The starting design is an antibody Fv that sits across a loop of a bacterial SnoaL-like domain-containing protein, with its heavy chain also reaching a neighbouring helix. All structures and binding outcomes here are computed predictions, with no experimental measurements behind them.

The target: MLEFRTAVEARDADAIAATLAEDVVFHSPVAFRPYPGKAMTAAILRGVLRVFEDFRYVRELSGDGGREHALMFEARIGDVAVTGCDFLHLDDDGLIDDFMVMVRPLSAAQALAAAMAAQFERIKAESEAG

The starting design: VH: QVQLVQSGAEVKKPGSSVKVSCKASGGTLKNVNVHWVRQAPGQGLEWMGEIDTVLVSTDYNQRFKGRVTITADESTSTAYMELSSLRSEDTAVYYCARNSNELPTYVLAIWGQGTLVTVSS VL: DIVMTQTPLSLSVTPGQPASISCRSSQSLQISPGRNSLHWYLQKPGQSPQLLIYEVSNRFSGVPDRFSGSGSGTDFTLKISRVEAEDVGVYYCMQVLFIPGTFGQGTKLEIK

The two are predicted to dock like this:
């Protein structure tokens, strides 16, 4: 099993961060700008752990010799159901260097945007601390 | 098409503050990033900061952190940049810029006309 | 801060001749495979800057096809296949993948 998946299912923020390359770029489902770097990506993922309830991966696809992974998930934000997918690329050391998230439907994307906006100053502060 | 119209030129004394407005005409500032860029006389372009209207968050060039405040009022489709503790080296033309709706938020597709701020004693 | 280094800082070009401007970043501007967050702006005399090219090679609406961009990682090039009088101004490369956003020093293009 992909180490990232295990870490997320354990809700272990430090283990999640350990799977990221220093030069990872994160692509958010709700903000178009990319977020470069391990510190910021880890802080965003820590924020997402605070937002998603009942999170589980329901499907995993892999390709390119184990370098590409698509992890489909289900979750909830309050009473809003979320379906999404984590698209991961692994570098030569097996660390994530490209990380894109997509979500559906529109109500889920709107709920996620609002919940993340409420936490974004905290996320920025966490990324600077560590 | 959307245009950005900035407030008029200002002359300020050292130690004072200036607040430049940037109003969207023919559209809104919904779901865009508004960037502020300045240019001292005879010099190049310097990025000052931005506001993300979706996340309602700001990022500042650390050279200006503590003196610059960027805000947006969606109801009036106007963004603002306030620079405090003005010095003579803050004399510059100040531009606002934003993405067009079809382009990424980090692409400065639409620019205001610029606002000259002169700081002199 | 990401340093953006442009070369040359000044060009004097006979109308109809090509021009080439180089931009080097102090770190990679790659955002995903095949995509780099490097943009080109032109500031004509007395005017606000205007977008020419975004993400290395995409011409903005209304920009003539004599303008083209290329490059990846840390090295990027803007080319003008046939310089015209209206191309006079200062050309800037720019990134805001990393905060703070930074511009190159500018390349002033003049007609000889």
């Amino acid at each position: 099993m992909l180490e990232f998946r295990t870490a997320v299912e354990a809700r272990d923020a430090d283990a999640i961060a350990a799977t990221l390359a220093e030069d990872v770029v994160f692509h958010s489902p709700v903000a178009f700008r990319p977020y470069p770097g391990k510190a910021m990506t880890a802080a965003i993922l820590r924020g997402v752990l605070r937002v998603f309830e009942d999170f589980r991966y329901v499907r995993e696809l892999s390709g390119d010799g184990g370098r590409e992974h698509a992890l489909m998930f289900e979750a909830r934000i309050g009473d809003v159901a979320v379906t999404g997918c984590d698209f991961l690329h692994l570098d030569d050391d097996g660390l994530i260097d490209d990380f894109m998230v997509m979500v559906r439907p529109l109500s889920a994307a709107q709920a996620l945007a609002a919940a993340m906006a409420a936490q974004f100053e905290r996320i920025k502060a966490e990324s600077e601390a560590g | 098409q959307v245009q950005l119209v900035q407030s008029g030129a200002e002359v300020k004394k050292p130690g004072s503050s200036v607040k430049v407005s940037c109003k969207a005409s023919g559209g809104t500032l919904k779901n865009v990033n508004v960037h502020w860029v300045r240019q001292a006389p005879g010099q190049g372009l310097e990025w000052m900061g931005e506001i993300d209207t979706v996340l309602v968050s700001t990022d500042y060039n650390q050279r200006f952190k503590g003196r610059v405040t960027i805000t947006a009022d969606e109801s009036t489709s106007t963004a603002y940049m306030e620079l405090s503790s003005l010095r003579s080296e803050d004399t510059a033309v100040y531009y606002c810029a934003r993405n067009s709706n079809e382009l990424p938020t980090y692409v400065l597709a639409i620019w205001g006309q610029g606002t000259l701020v002169t700081v002199s004693s | 801060d990401i340093v953006m280094t442009q070369t040359p800082l000044s060009l004097s070009v006979t109308p109809g001749q090509p021009a080439s401007i180089s931009c080097r970043s102090s770190q990679s501007l790659q955002i995903s495979p095949g995509r780099n967050s490097l943009h080109w702006y032109l500031q004509k005399p007395g005017q606000s800057p205007q977008l020419l090219i975004y993400e290395v090679s995409n011409r903005f609406s209304g920009v003539p096809d004599r303008f083209s961009g290329s490059g990846s990682g840390t090295d990027f090039t803007l080319k003008i296949s046939r310089v015209e009088a209206e191309d006079v101004g200062v050309y800037y490369c720019m990134q805001v993948l990393f905060i703070p956003g930074t511009f190159g020093q500018g390349t002033k293009l003049e007609i000889k």

Binder residues are marked HC (heavy chain) or LC (light chain) and numbered sequentially along each chain. Unmarked residues belong to the target.

At the centre, R33 forms salt bridges with HC E50 and HC D59. HC Y106 lies along F32, R33 and P34, while the light chain covers P34 and P36. On the helix, HC L55 nestles against M116, A117 and F120, and HC D59 also pairs with K124. Each step is compared with the incumbent, the best design so far.

## Step 1: LC Q30F and LC F98M

Do LC Q30F and LC F98M together favour binding or disfavour it? They are predicted to disfavour it, so the incumbent stays. Originally, LC Q30 grazes V25 and the LC F98 ring rests on P36. The mutant cannot be placed reliably on the target. Losing the ring may matter, but the two mutations cannot be judged separately.

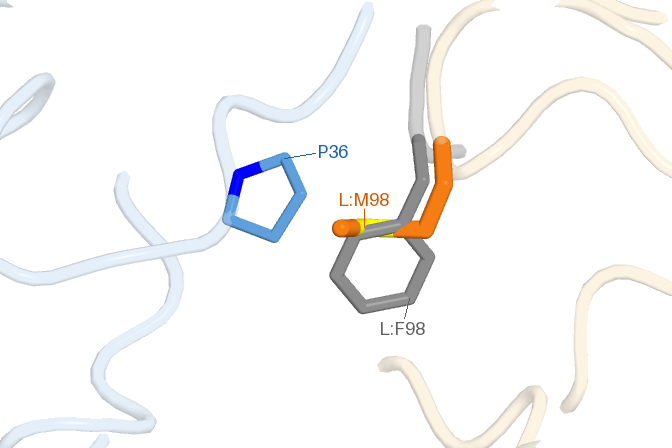
LC F98M beside P36, with the old side chain gray, the new one orange and the target blue. Only one of the repeated predictions is pictured each time, with dashes for its possible hydrogen bonds; the text goes by what most predictions agree on, which may be fewer bonds.

## Step 2: LC P33Y

Would ordering LC P33Y give us a better binder than we have now? No, an equivalent one is predicted, and the proline stays. It has no steady target contact, whereas tyrosine reaches out to hydrogen-bond with E68. That bond may do little more than replace bonds to water.

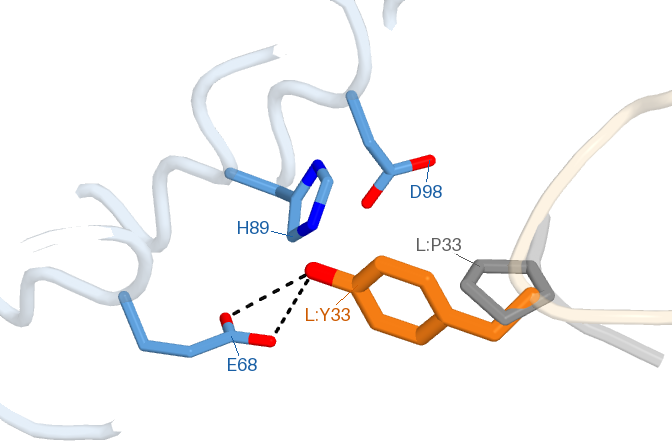
LC P33Y with target residues E68, H89 and D98.

## Step 3: LC F98W

Would LC F98W make this design worse at binding or better? Neither, according to the prediction, so it is set aside. Tryptophan rests on P36 just as phenylalanine does. Aromatic faces pair well with proline, and a single ring apparently covers this one adequately.

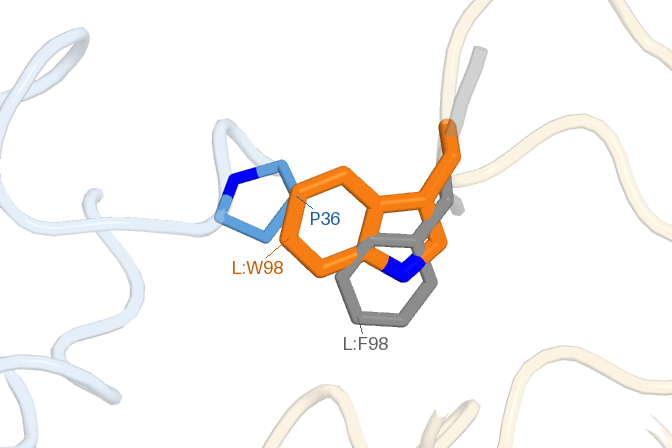
LC F98W beside the target's P36.

## Step 4: LC F60L

If we make LC F60L, do we lose affinity? No, predicted affinity holds level, and the incumbent remains. Neither side chain at this CDR-L2 position makes steady contact with the target, which probably explains the indifference.

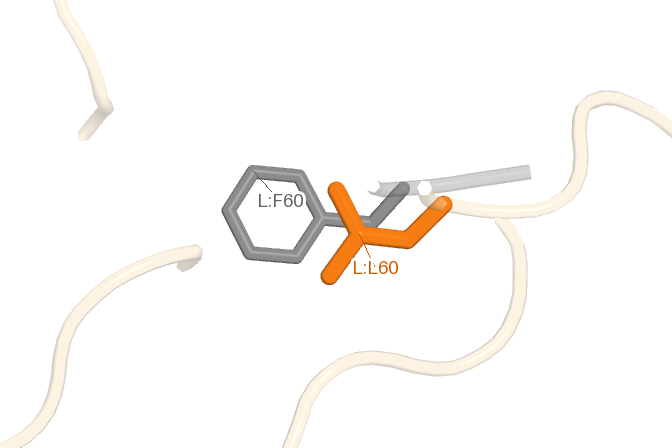
LC F60L, with no target residue close enough to draw.

## Step 5: LC I31P

How is binding affected by LC I31P? Very negatively in the prediction, and the mutation is dropped. In CDR-L1, LC I31 leans on P34 and makes a backbone hydrogen bond to H27. With proline, no dependable binding arrangement emerges. Proline restricts the backbone and lacks an amide hydrogen, so it plausibly disrupts that bond or the loop's shape.

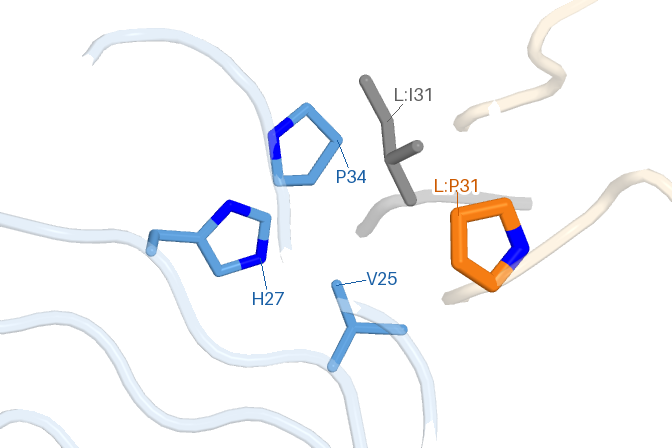
LC I31P with target residues V25, H27 and P34.

## Step 6: HC D52M

Does HC D52M favour binding or disfavour it? Neither, the prediction suggests, so the aspartate stays. It only brushes A31 from CDR-H2, while methionine settles against that residue and HC L55 gains contact with A113. The extra packing brings no evident benefit, and the contacts do not say why.

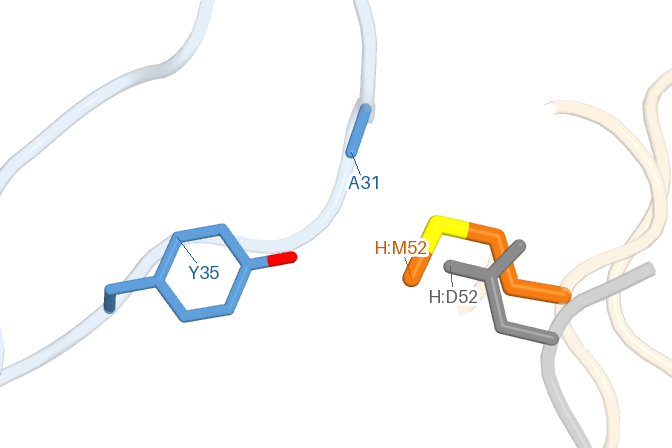
HC D52M with target residues A31 and Y35.

## Step 7: HC L55E

Would HC L55E give us a better binder? No, a worse one is predicted, and it is discarded. Leucine fits among A31, M116, A117 and F120, but glutamate merely skims V30 and A113. The salt bridge from HC E50 to R33 also disappears. A charged group is costly to bury, so this greasy patch probably cannot accommodate it.

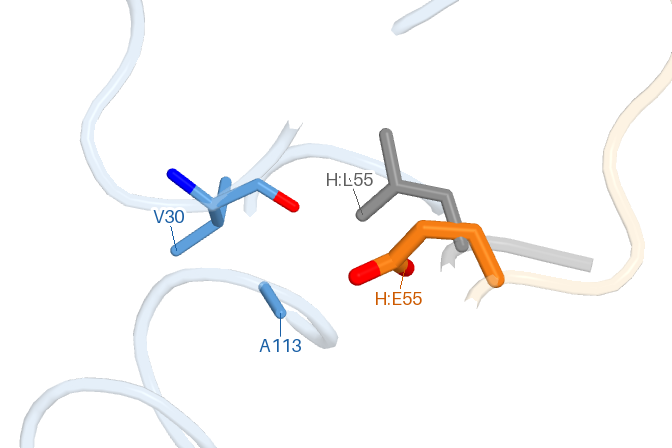
HC L55E near V30 and A113, with the old binder laid onto the new pose.

## Step 8: LC F98Y

Hypothetically, would LC F98Y make binding worse or better? The computed answer is neither, and phenylalanine stays. Tyrosine keeps the contact with P36, as tryptophan does. This CDR-L3 position seems to accept any of these aromatic rings.

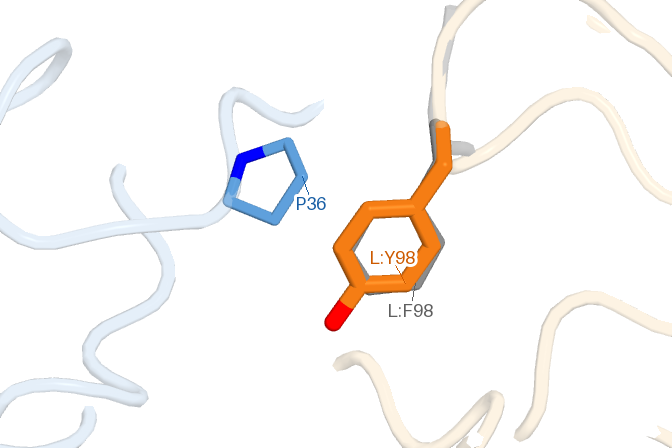
LC F98Y beside the target's P36.

## Step 9: LC F98V

If we make LC F98V, do we lose affinity? Yes, predicted affinity falls sharply, so the incumbent stands. With the ring on P36 removed, the complex has no trustworthy modelled arrangement. Valine is hydrophobic but short and branched. Given that tryptophan and tyrosine are tolerated and the methionine-containing pair fares worse, the likely requirement is a broad, flat face.

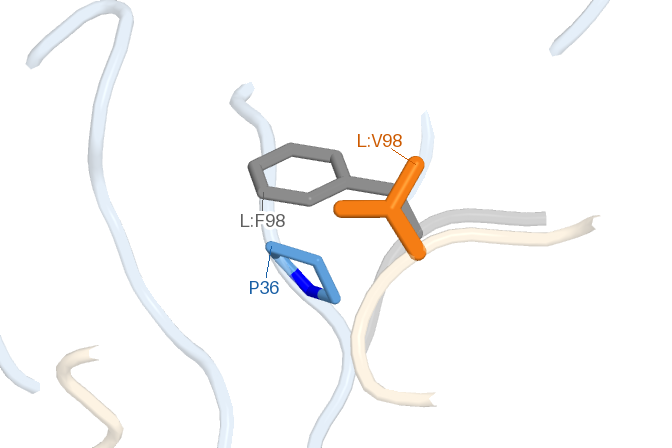
LC F98V with the target's P36.

## Step 10: LC Q30L and LC P33S

How is binding affected by LC Q30L with LC P33S? It is predicted to suffer badly, and neither is kept. LC Q30 only grazes V25 and LC P33 has no steady partner, yet the mutant finds no convincing position on the target. The contacts do not explain this. Both pairs that make LC Q30 hydrophobic lose ground, but neither isolates that change.

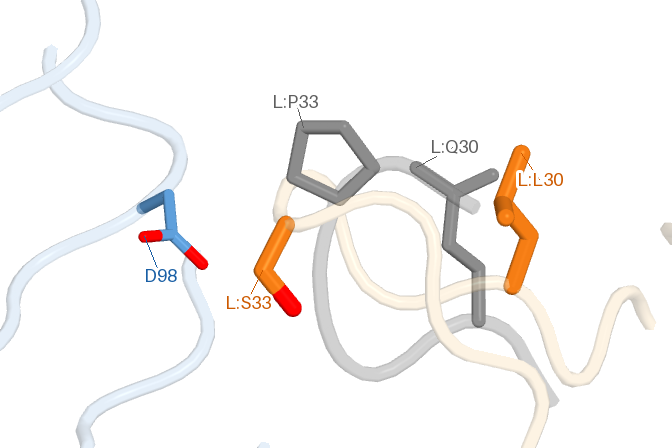
LC Q30L and LC P33S with the target's D98.

## Step 11: HC V54T and HC D59E

Do HC V54T and HC D59E favour binding or disfavour it? They are predicted to favour it, and this pair enters the incumbent. HC V54 lightly touches V30 and A117, while threonine has no steady contact. HC E59 keeps the aspartate's salt bridges to R33 and K124.

Around them, HC L55 trades A117 and F120 for V30 and A113, HC T105 meets F32, and HC E50 loses its bridge to R33. The longer acid may allow a more comfortable fit, or threonine may better suit an exposed spot. Neither mutation can claim the credit alone.

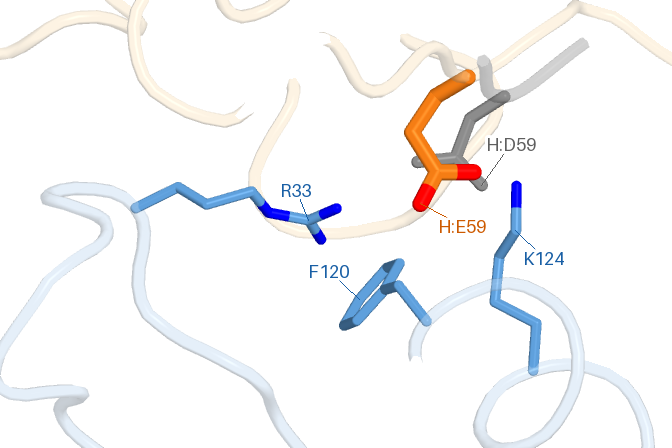
HC D59E with target residues R33, F120 and K124.

## Step 12: HC N99Y

Would ordering HC N99Y give us a better binder than we have now? Yes, a far better one is predicted, and it becomes the incumbent. The CDR-H3 asparagine has no steady target contact, but tyrosine presses against F32, probably burying an underused aromatic surface.

HC E50 also lies against R33 and regains its salt bridge, while HC E59 loses its own to that arginine. HC L55 leaves V30 and A113 for M116.

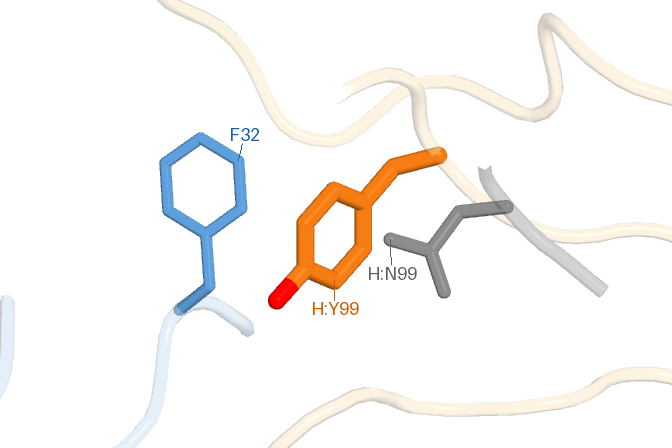
HC N99Y beside the target's F32.

## Step 13: LC I99L

Would LC I99L make this design worse at binding or better? Neither, by the prediction, so isoleucine stays. Both side chains lie against R33. HC E50 loses its packing and salt bridge with R33, and LC I31 loses touch with V25, suggesting that these contacts are not indispensable here.

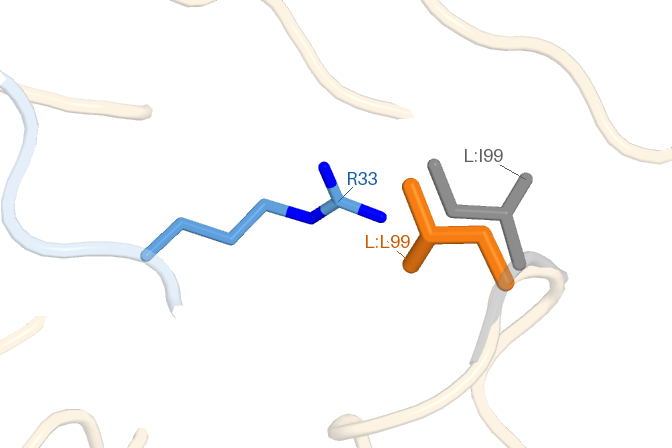
LC I99L beside the target's R33.

## Step 14: LC I31V

If we make LC I31V, do we lose affinity? No, we are predicted to gain it, and valine is carried forward. In the incumbent, LC I31 rests on V25. Valine recovers the backbone hydrogen bond to H27 and the contact with P34 seen at the start, although LC S32 parts from the target's D98. Being one carbon smaller may let the loop seat more closely, without proline's backbone constraints.

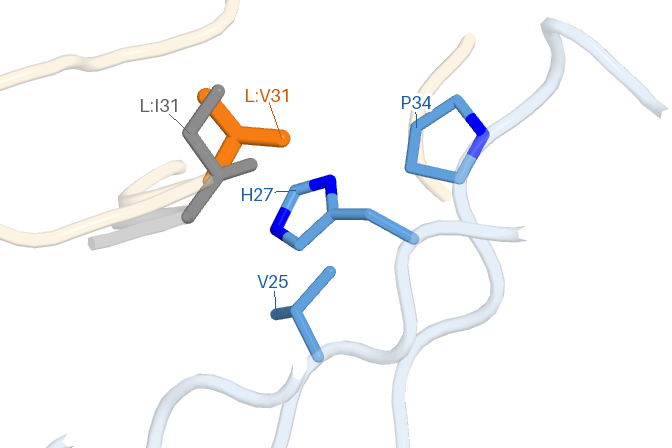
LC I31V with target residues V25, H27 and P34.

## Step 15: HC Y99N

How is binding affected by HC Y99N? The predicted effect is strongly negative, so tyrosine stays. Asparagine gives up the contact with F32, HC E50 no longer packs against R33, and HC L55 loses M116 and F120. HC P104 picks up F32, apparently without compensating. The reversal supports the idea that the tyrosine both covers F32 and steadies the wider interface.

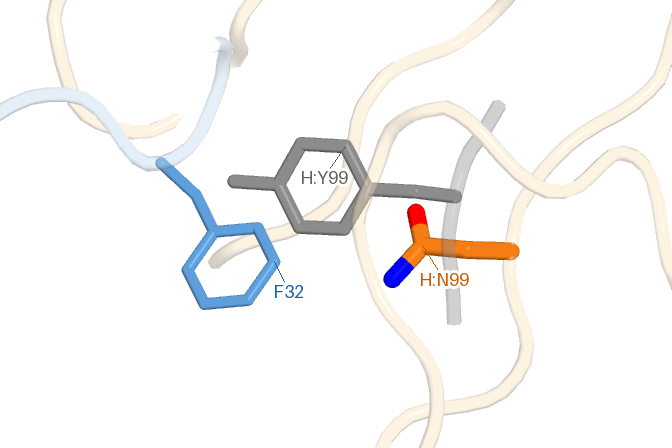
HC Y99N with the target's F32.

## What the predictions favour

The best design comes from step 14 and carries HC V54T, HC D59E, HC N99Y and LC I31V. It is predicted to bind far better than the start, with a confidently modelled interface.

Its sequence: VH: QVQLVQSGAEVKKPGSSVKVSCKASGGTLKNVNVHWVRQAPGQGLEWMGEIDTTLVSTEYNQRFKGRVTITADESTSTAYMELSSLRSEDTAVYYCARYSNELPTYVLAIWGQGTLVTVSS VL: DIVMTQTPLSLSVTPGQPASISCRSSQSLQVSPGRNSLHWYLQKPGQSPQLLIYEVSNRFSGVPDRFSGSGSGTDFTLKISRVEAEDVGVYYCMQVLFIPGTFGQGTKLEIK

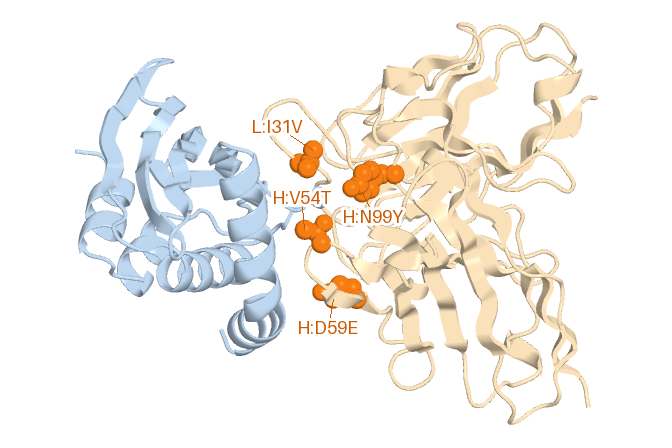
The final complex, with the target pale blue, the binder pale orange and side chains that differ from the start as orange spheres.

The predictions favour aromatic rings along the target's loop: tyrosine at HC 99 against F32, and phenylalanine, tyrosine or tryptophan at LC 98 against P36. Between them, HC Y106 spans F32 to P34, while R33 meets HC E50, backbone hydrogen bonds from LC V96 and LC L97, and isoleucine or leucine at LC 99.

On the flanks, they favour a compact valine at LC 31 that preserves the backbone bond to H27, and a hydrophobic leucine at HC 55 against A31, M116 and F120. An acid at HC 59 pairs with K124, though glutamate's advantage is seen only alongside HC T54.

They argue against proline at LC 31, a negative charge at HC 55, and small side chains in place of the rings at LC 98 and HC 99. Hydrophobic replacements for LC Q30 also deserve caution, although that evidence comes only from paired mutations.